# Fitting a nanobody to a helical face of FliJ

A helical surface offers few deep pockets, so a binder has to lie along it, covering exposed hydrocarbon while accommodating the polar groups in between. On this site of the flagellar protein FliJ, from a Myxococcales bacterium, leucines, methionines and a phenylalanine alternate with glutamines and charged residues. All structures and binding effects here were computed, not measured, and may be mistaken.

Target sequence: MKRFRFRLSALLQVKTRNRQEAEQAFAACQRELLAGLDALGRLDERLQKGFTVHDPQMQRTEEAYLGRLRVQRQDQAQKVAQLQKQLQQASGAMMQAKREEESVLSLRDKAQEQWRRDALKEAQSTLDDMGYRAGI

Starting nanobody: DVQLVESGGGLVQPGGSLRLSCAASESISSIDTMAWYRQGPGEQRELVAVILSSGSTYYADSVKGRFTISRDNAKNMVYLLMSNLRPEDTAVYYCNRLGEEPWGQGTQVTVSS

The two are predicted to dock like this:
């Protein structure tokens, strides 16, 4: 007759929302890291190509261009390293949120099992009472 | 979710080669990013190589030119071909979807004379 009611359901909703938000933040960090890696790869391709035409009159311009690309490549590599650190932090936060949600889910499972056992005890007691009345 | 199992590690001399394998429990054709990481003794886990579903790759500067990542979507495999190995490459190597938990047990690579 009574249905199962979990007394910490509001806490579970909060923990589930926190896990979902942490998962979304982790996915966003992954996308940023992938974009950063793509940018780094494009800079490496340009540096590998260099200039296709070597003109003595343009030598200083070529050296300045490659120098600027090397600086940009170094800056992009630092951004990638920073993004990798951010992803590691987001991964840790996501796992913590998952553990917290699982902890409350475990309490719900235990409460639900206890409720089921109590319902079975009540059903058995009702049958025993009916047997006594019938015997009389 | 997708379970990833690393294999192919071992003991190798400096200058040697190894090919690491990563077997996925599910199809990887829809998975955009597969990566290899490594963790040396007392060190943080570091990204070594990435391969996208497009076939685009990235390598850490420390391994560029020596390591090659590849994927075989039909076999649900990701590989890391390591050449010209150095003692500094000694680490446990992990296959992963770019930082996703949980991590596998990894495969040990030891480069020693």

Residues are numbered sequentially along each chain, not by an antibody convention. In the starting model, the binder's CDR3 loop lay against target Phe26, Gln30, Leu33, Leu34, Ser91 and Met95. CDR2 touched target Leu37, and the framework reached target Asp44, Arg73, Gln84 and Gln88. Each candidate was made from the running best and compared with it.

## Leu98Met

Binder Leu98, in CDR3, rested against target Leu33 and Leu34, and its backbone hydrogen-bonded to target Gln30. With methionine there, the candidate scored far below the starting design and could not be placed reliably. Methionine is also hydrophobic, so leucine's compact, branched shape may have mattered.

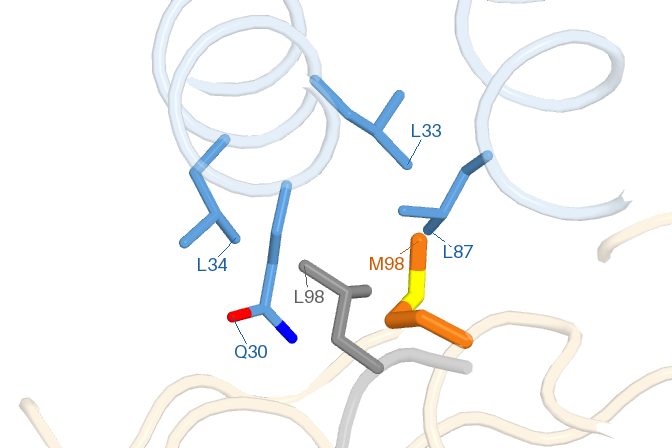
Leu98Met is shown with the old side chain in gray, the new one in orange and target Gln30, Leu33, Leu34 and Leu87 in blue. These views use one predicted model apiece and draw its polar contacts as dashes; the text goes by what most predictions agree on, which may be fewer bonds.

## Asp32Asn

Binder Asp32, in CDR1, only grazed target Leu34. Replacing it with asparagine left predicted affinity essentially unchanged, and the starting design was retained. The amide made the same marginal contact, suggesting that the charge mattered little here.

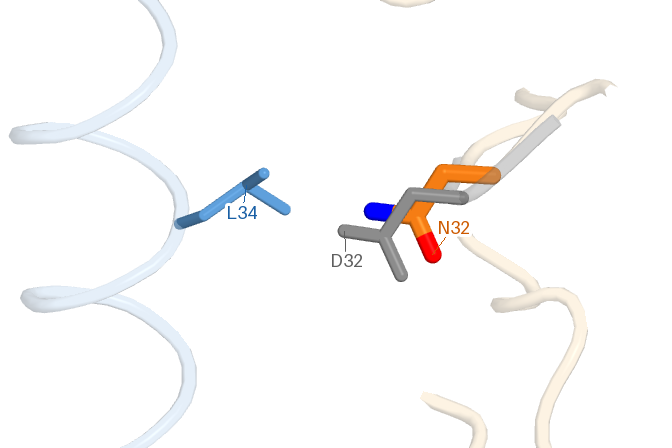
Asp32Asn is shown beside target Leu34.

## Val50Trp

Binder Val50, in CDR2, lightly brushed target Leu37. The predicted effect of tryptophan was strongly negative, and no trustworthy binding pose emerged. The large indole ring probably needed more room than this position offered.

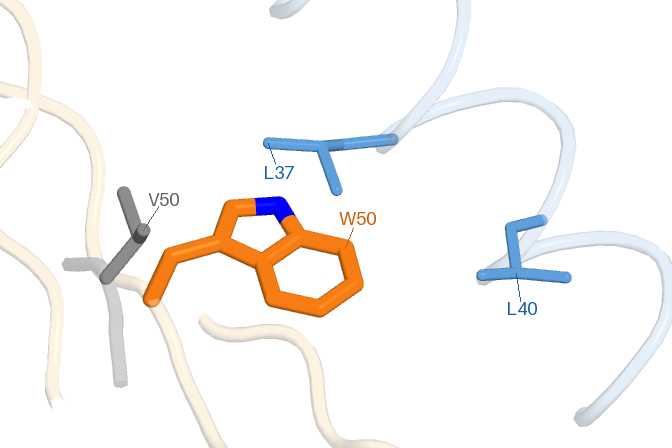
Val50Trp is shown near target Leu37 and Leu40.

## Leu98Trp

This replacement put an indole where binder Leu98 met target Gln30, Leu33 and Leu34. The candidate was expected to be a much weaker binder, and its placement was uncertain. As with methionine, hydrophobicity alone seemed unable to substitute for leucine's fit.

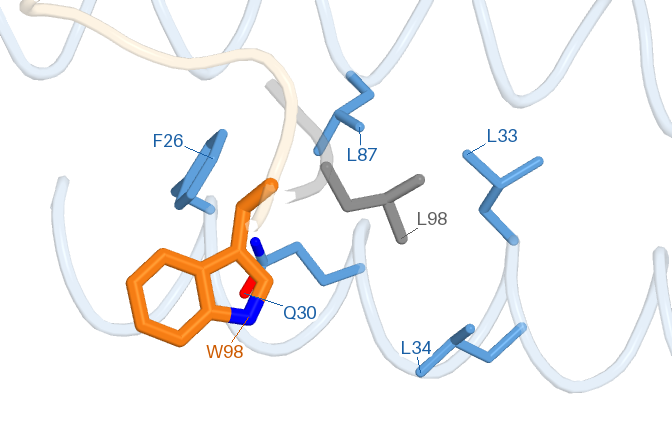
Leu98Trp is overlaid on the earlier pose with target Phe26, Gln30, Leu33, Leu34 and Leu87.

## Gly99Tyr

Binder Gly99, in CDR3, met the target only through a backbone hydrogen bond to Ser91. With tyrosine, the modelled interaction got stronger, and this candidate became the running best.

Tyr99 lay against target Leu87, Gln88 and Ser91, probably covering surface that glycine had left bare. Binder Val50 also settled onto target Leu37, and binder Leu52 onto target Asp38. The backbone bond to Ser91 dropped out, as did one between binder Arg97 and target Gln30.

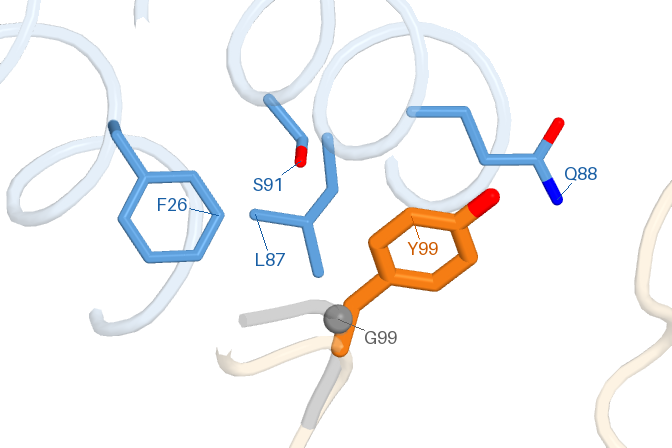
Gly99Tyr is shown with target Phe26, Leu87, Gln88 and Ser91.

## Leu98Trp revisited

In the running best, binder Leu98 touched target Leu33 and kept its backbone bond to target Gln30. Tryptophan again decreased predicted affinity sharply and gave no dependable pose. The neighboring tyrosine had apparently not made this position more accommodating.

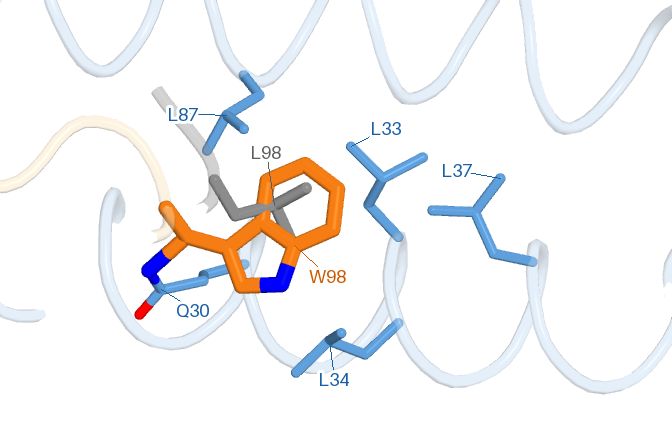
Leu98Trp is shown with target Gln30, Leu33, Leu34, Leu37 and Leu87.

## Thr33Ala/Leu98Ala/Tyr99Phe

Binder Thr33, in CDR1, rested on target Leu34. Binder Leu98 met target Gln30 and Leu33, while binder Tyr99 covered target Leu87, Gln88 and Ser91. The combined candidate scored far below the running best, with no reliable placement. Trimming Leu98 was a plausible cause, given its earlier sensitivity, but the replacements could not be separated.

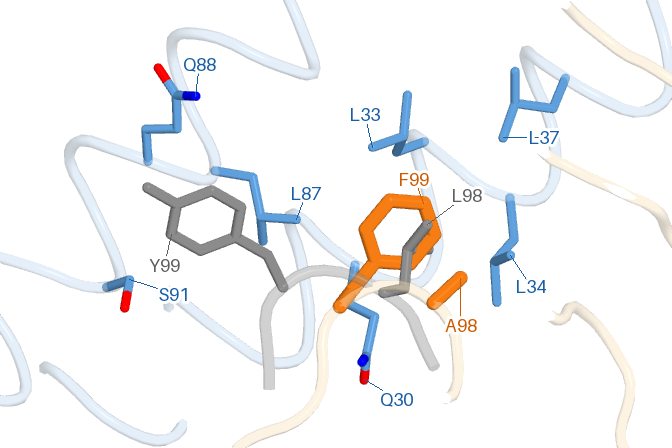
Leu98Ala and Tyr99Phe are shown with target Gln30, Leu33, Leu34, Leu87, Gln88 and Ser91.

## Tyr99Pro

Proline replaced the binder tyrosine that lay across target Leu87, Gln88 and Ser91. The modelled interaction got much weaker, and the pose was uncertain. Proline restricts backbone angles and has little reach, so it may have both distorted CDR3 and uncovered this patch.

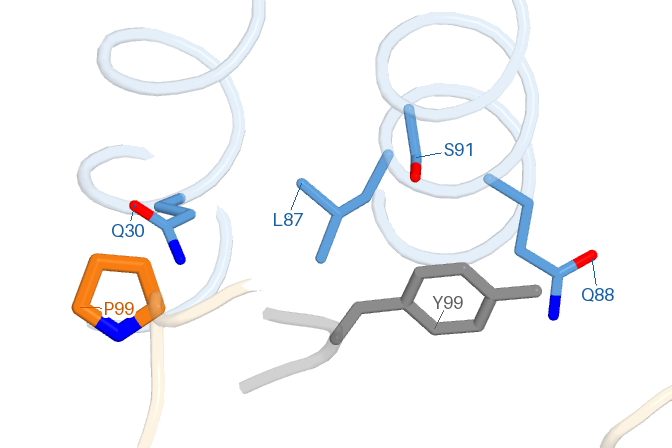
Tyr99Pro is overlaid on the earlier pose with target Gln30, Leu87, Gln88 and Ser91.

## Tyr58Thr

Binder Tyr58, in CDR2, leaned on target Leu37 and Leu40. Threonine had a large negative predicted effect and left no convincing pose. It retained a hydroxyl but lacked the ring, which was probably needed to cover exposed leucine.

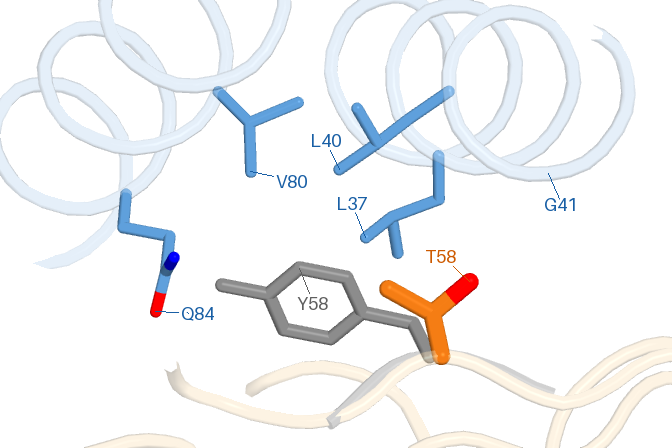
Tyr58Thr is overlaid on the earlier pose with target Leu37, Leu40, Gly41, Val80 and Gln84.

## Glu101Pro

Binder Glu101, in CDR3, lay against target Met95. Proline increased predicted affinity and was carried forward alongside Tyr99.

Pro101 touched both Met94 and Met95 of the target, and binder Tyr99 gained a backbone hydrogen bond to target Ser91. A nonpolar ring likely suited the methionines better than a carboxylate, and it may also have steadied the loop. The contrast with position 99 showed how much proline's predicted effect depends on location.

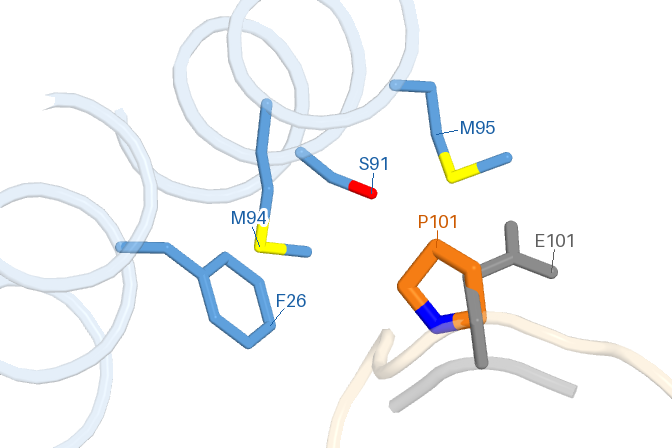
Glu101Pro is shown with target Phe26, Ser91, Met94 and Met95.

## Thr33Ala/Ser56Arg/Tyr58Trp

Binder Thr33 touched target Leu34, and binder Tyr58 covered target Leu37 and Leu40. Binder Ser56, in CDR2, had no persistent partner. Together, the replacements scored above the running best, and all were carried forward.

Arg56 formed salt bridges with target Asp38 and Glu45 and lay along target Gly41, Arg42 and Glu45, despite the nearby positive charge of Arg42. Trp58 kept the contact with target Leu37 but not Leu40, and Ala33 only skimmed target Leu34. Binder Asp32 settled against that leucine, while binder Leu98 moved off target Leu33. The salt bridges were an appealing explanation, but no replacement was tested alone, so the credit belonged to the set.

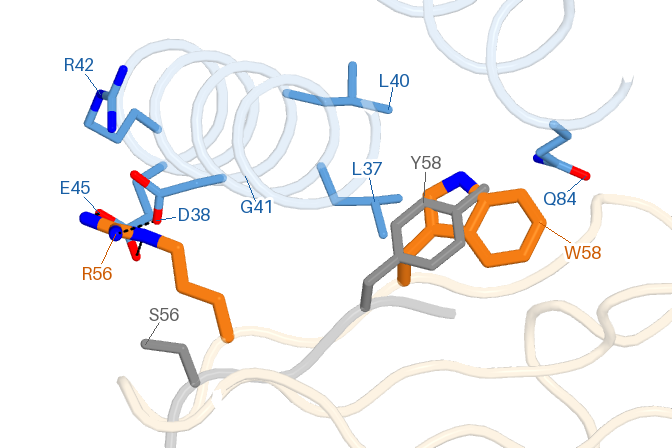
Ser56Arg and Tyr58Trp are shown with target Leu37, Asp38, Leu40, Gly41, Arg42, Glu45 and Gln84.

## Tyr99Phe

By now, binder Tyr99 hydrogen-bonded to target Gln88, in addition to its backbone bond to Ser91 and its packing against Leu87, Gln88 and Ser91. Phenylalanine scored about level with it, so tyrosine stayed. Phe99 kept everything except the Gln88 bond, and binder Leu98 regained target Leu33. The hydroxyl therefore appeared dispensable.

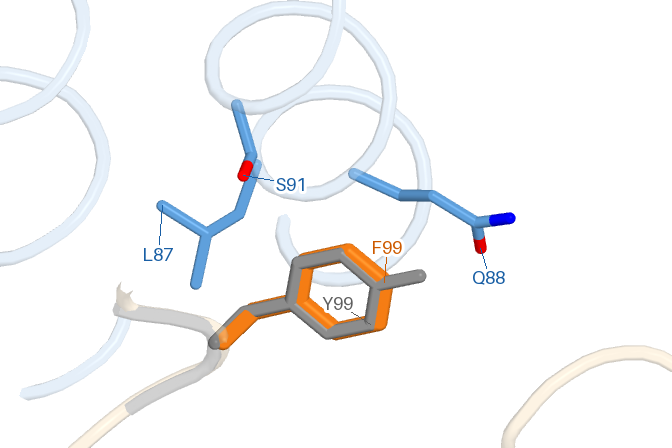
Tyr99Phe is shown with target Leu87, Gln88 and Ser91.

## Tyr99Asn

Asparagine put a small amide in place of the binder ring covering target Leu87, Gln88 and Ser91. The predicted effect was neutral, and the running best was unchanged.

Asn99 lost target Gln88 but still touched Leu87 and Ser91, adding a side-chain hydrogen bond to the backbone bond with that serine. Binder Trp58 reached target Gln84, and binder Leu98 touched target Leu33. These gains may have offset the smaller surface, so an aromatic ring did not seem essential.

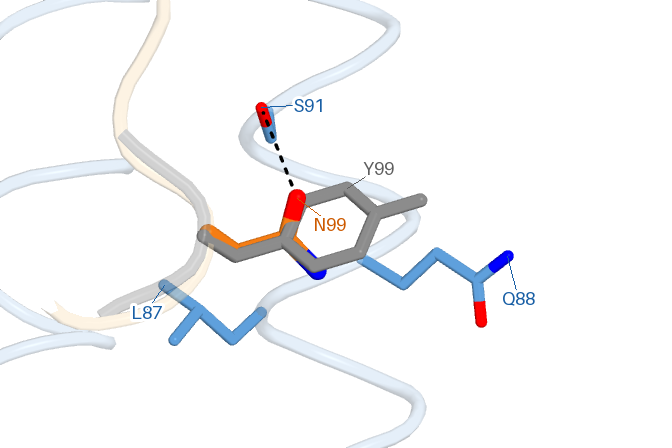
Tyr99Asn is shown with target Leu87, Gln88 and Ser91.

## Val50Ile

Binder Val50 sat against target Leu37, and isoleucine added a single carbon. Predicted affinity decreased, so valine stayed.

Ile50 still touched Leu37, and binder Trp58 and Leu98 even gained contacts. However, binder Leu52 lost target Asp38, and binder Arg56 no longer packed against target Arg42 and Glu45. The extra bulk may have nudged CDR2 away from the helix, consistent with the larger predicted penalty for tryptophan.

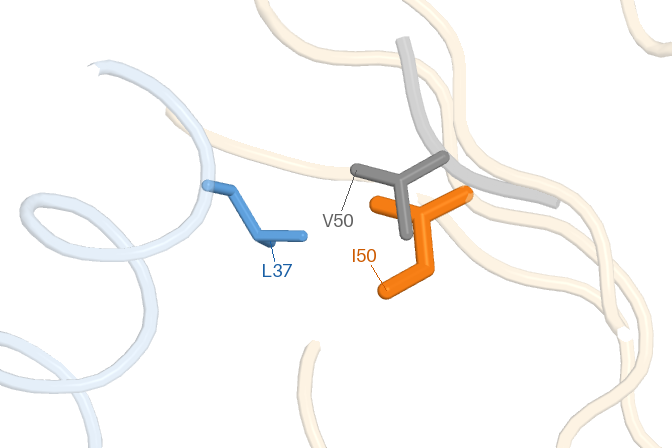
Val50Ile is shown beside target Leu37.

## Tyr99Leu

Leucine offered a branched, nonpolar side chain where binder Tyr99 met target Leu87, Gln88 and Ser91. This candidate was expected to be a weaker binder and was set aside.

Leu99 touched target Leu87 and Gln88 and kept the backbone bond to Ser91, but did not pack against that serine as tyrosine, phenylalanine and asparagine all had. That gap may explain the decline. Elsewhere, binder Arg56 lost its packing against target Glu45, and binder Glu100 lost a hydrogen bond to target Gln30, while binder Arg97 regained one.

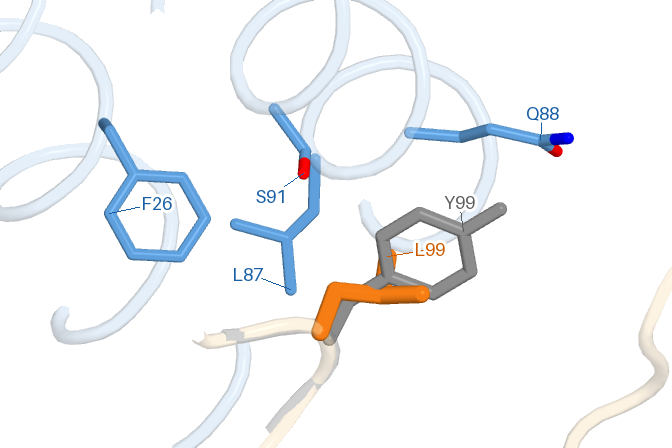
Tyr99Leu is shown with target Phe26, Leu87, Gln88 and Ser91.

## Leu52Tyr/Leu98Phe/Pro101Met

Binder Leu52, in CDR2, touched target Asp38, binder Leu98 bonded through its backbone to target Gln30, and binder Pro101 lay against target Met94 and Met95. With all of them replaced, the modelled interaction got far weaker, and the candidate could not be positioned with confidence. The result fitted the sensitivity of position 98, although either other replacement could have contributed.

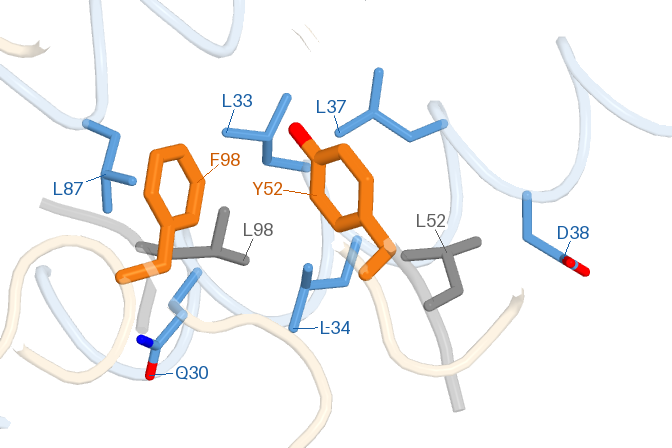
Leu52Tyr and Leu98Phe are shown with target Gln30, Leu33, Leu34, Leu37, Asp38 and Leu87.

## What the predictions favor at this site

The best design carried Thr33Ala/Ser56Arg/Tyr58Trp/Gly99Tyr/Glu101Pro. It scored far above the starting nanobody, with a moderately confident predicted interface.

Final nanobody: DVQLVESGGGLVQPGGSLRLSCAASESISSIDAMAWYRQGPGEQRELVAVILSSGRTWYADSVKGRFTISRDNAKNMVYLLMSNLRPEDTAVYYCNRLYEPPWGQGTQVTVSS

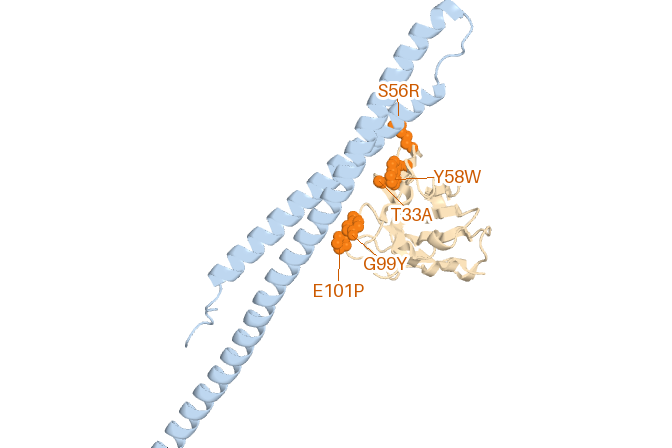
The final complex is shown with the target in pale blue, the binder in pale orange and side chains that differ from the start as orange spheres.

In CDR3, the predictions favored leucine at binder position 98, beside target Gln30, although its contacts did not fully explain that preference. Position 99 did best with a side chain touching both Leu87 and Ser91 of the target, whether tyrosine, phenylalanine or asparagine. Binder Glu100 met target Phe26 and Gln30, and proline at 101 suited the target's methionines.

In CDR2, the models favored a small valine at 50 and an aromatic ring at 58, both against target Leu37. Arginine at 56 complemented target Asp38 and Glu45, though its support came only from a combined replacement.

The predictions argued against replacing binder Leu98, enlarging Val50, shrinking position 58 to threonine, or putting proline or leucine at 99. Overall, they favored side chains shaped to their own patch of helix over added bulk or hydrophobicity alone.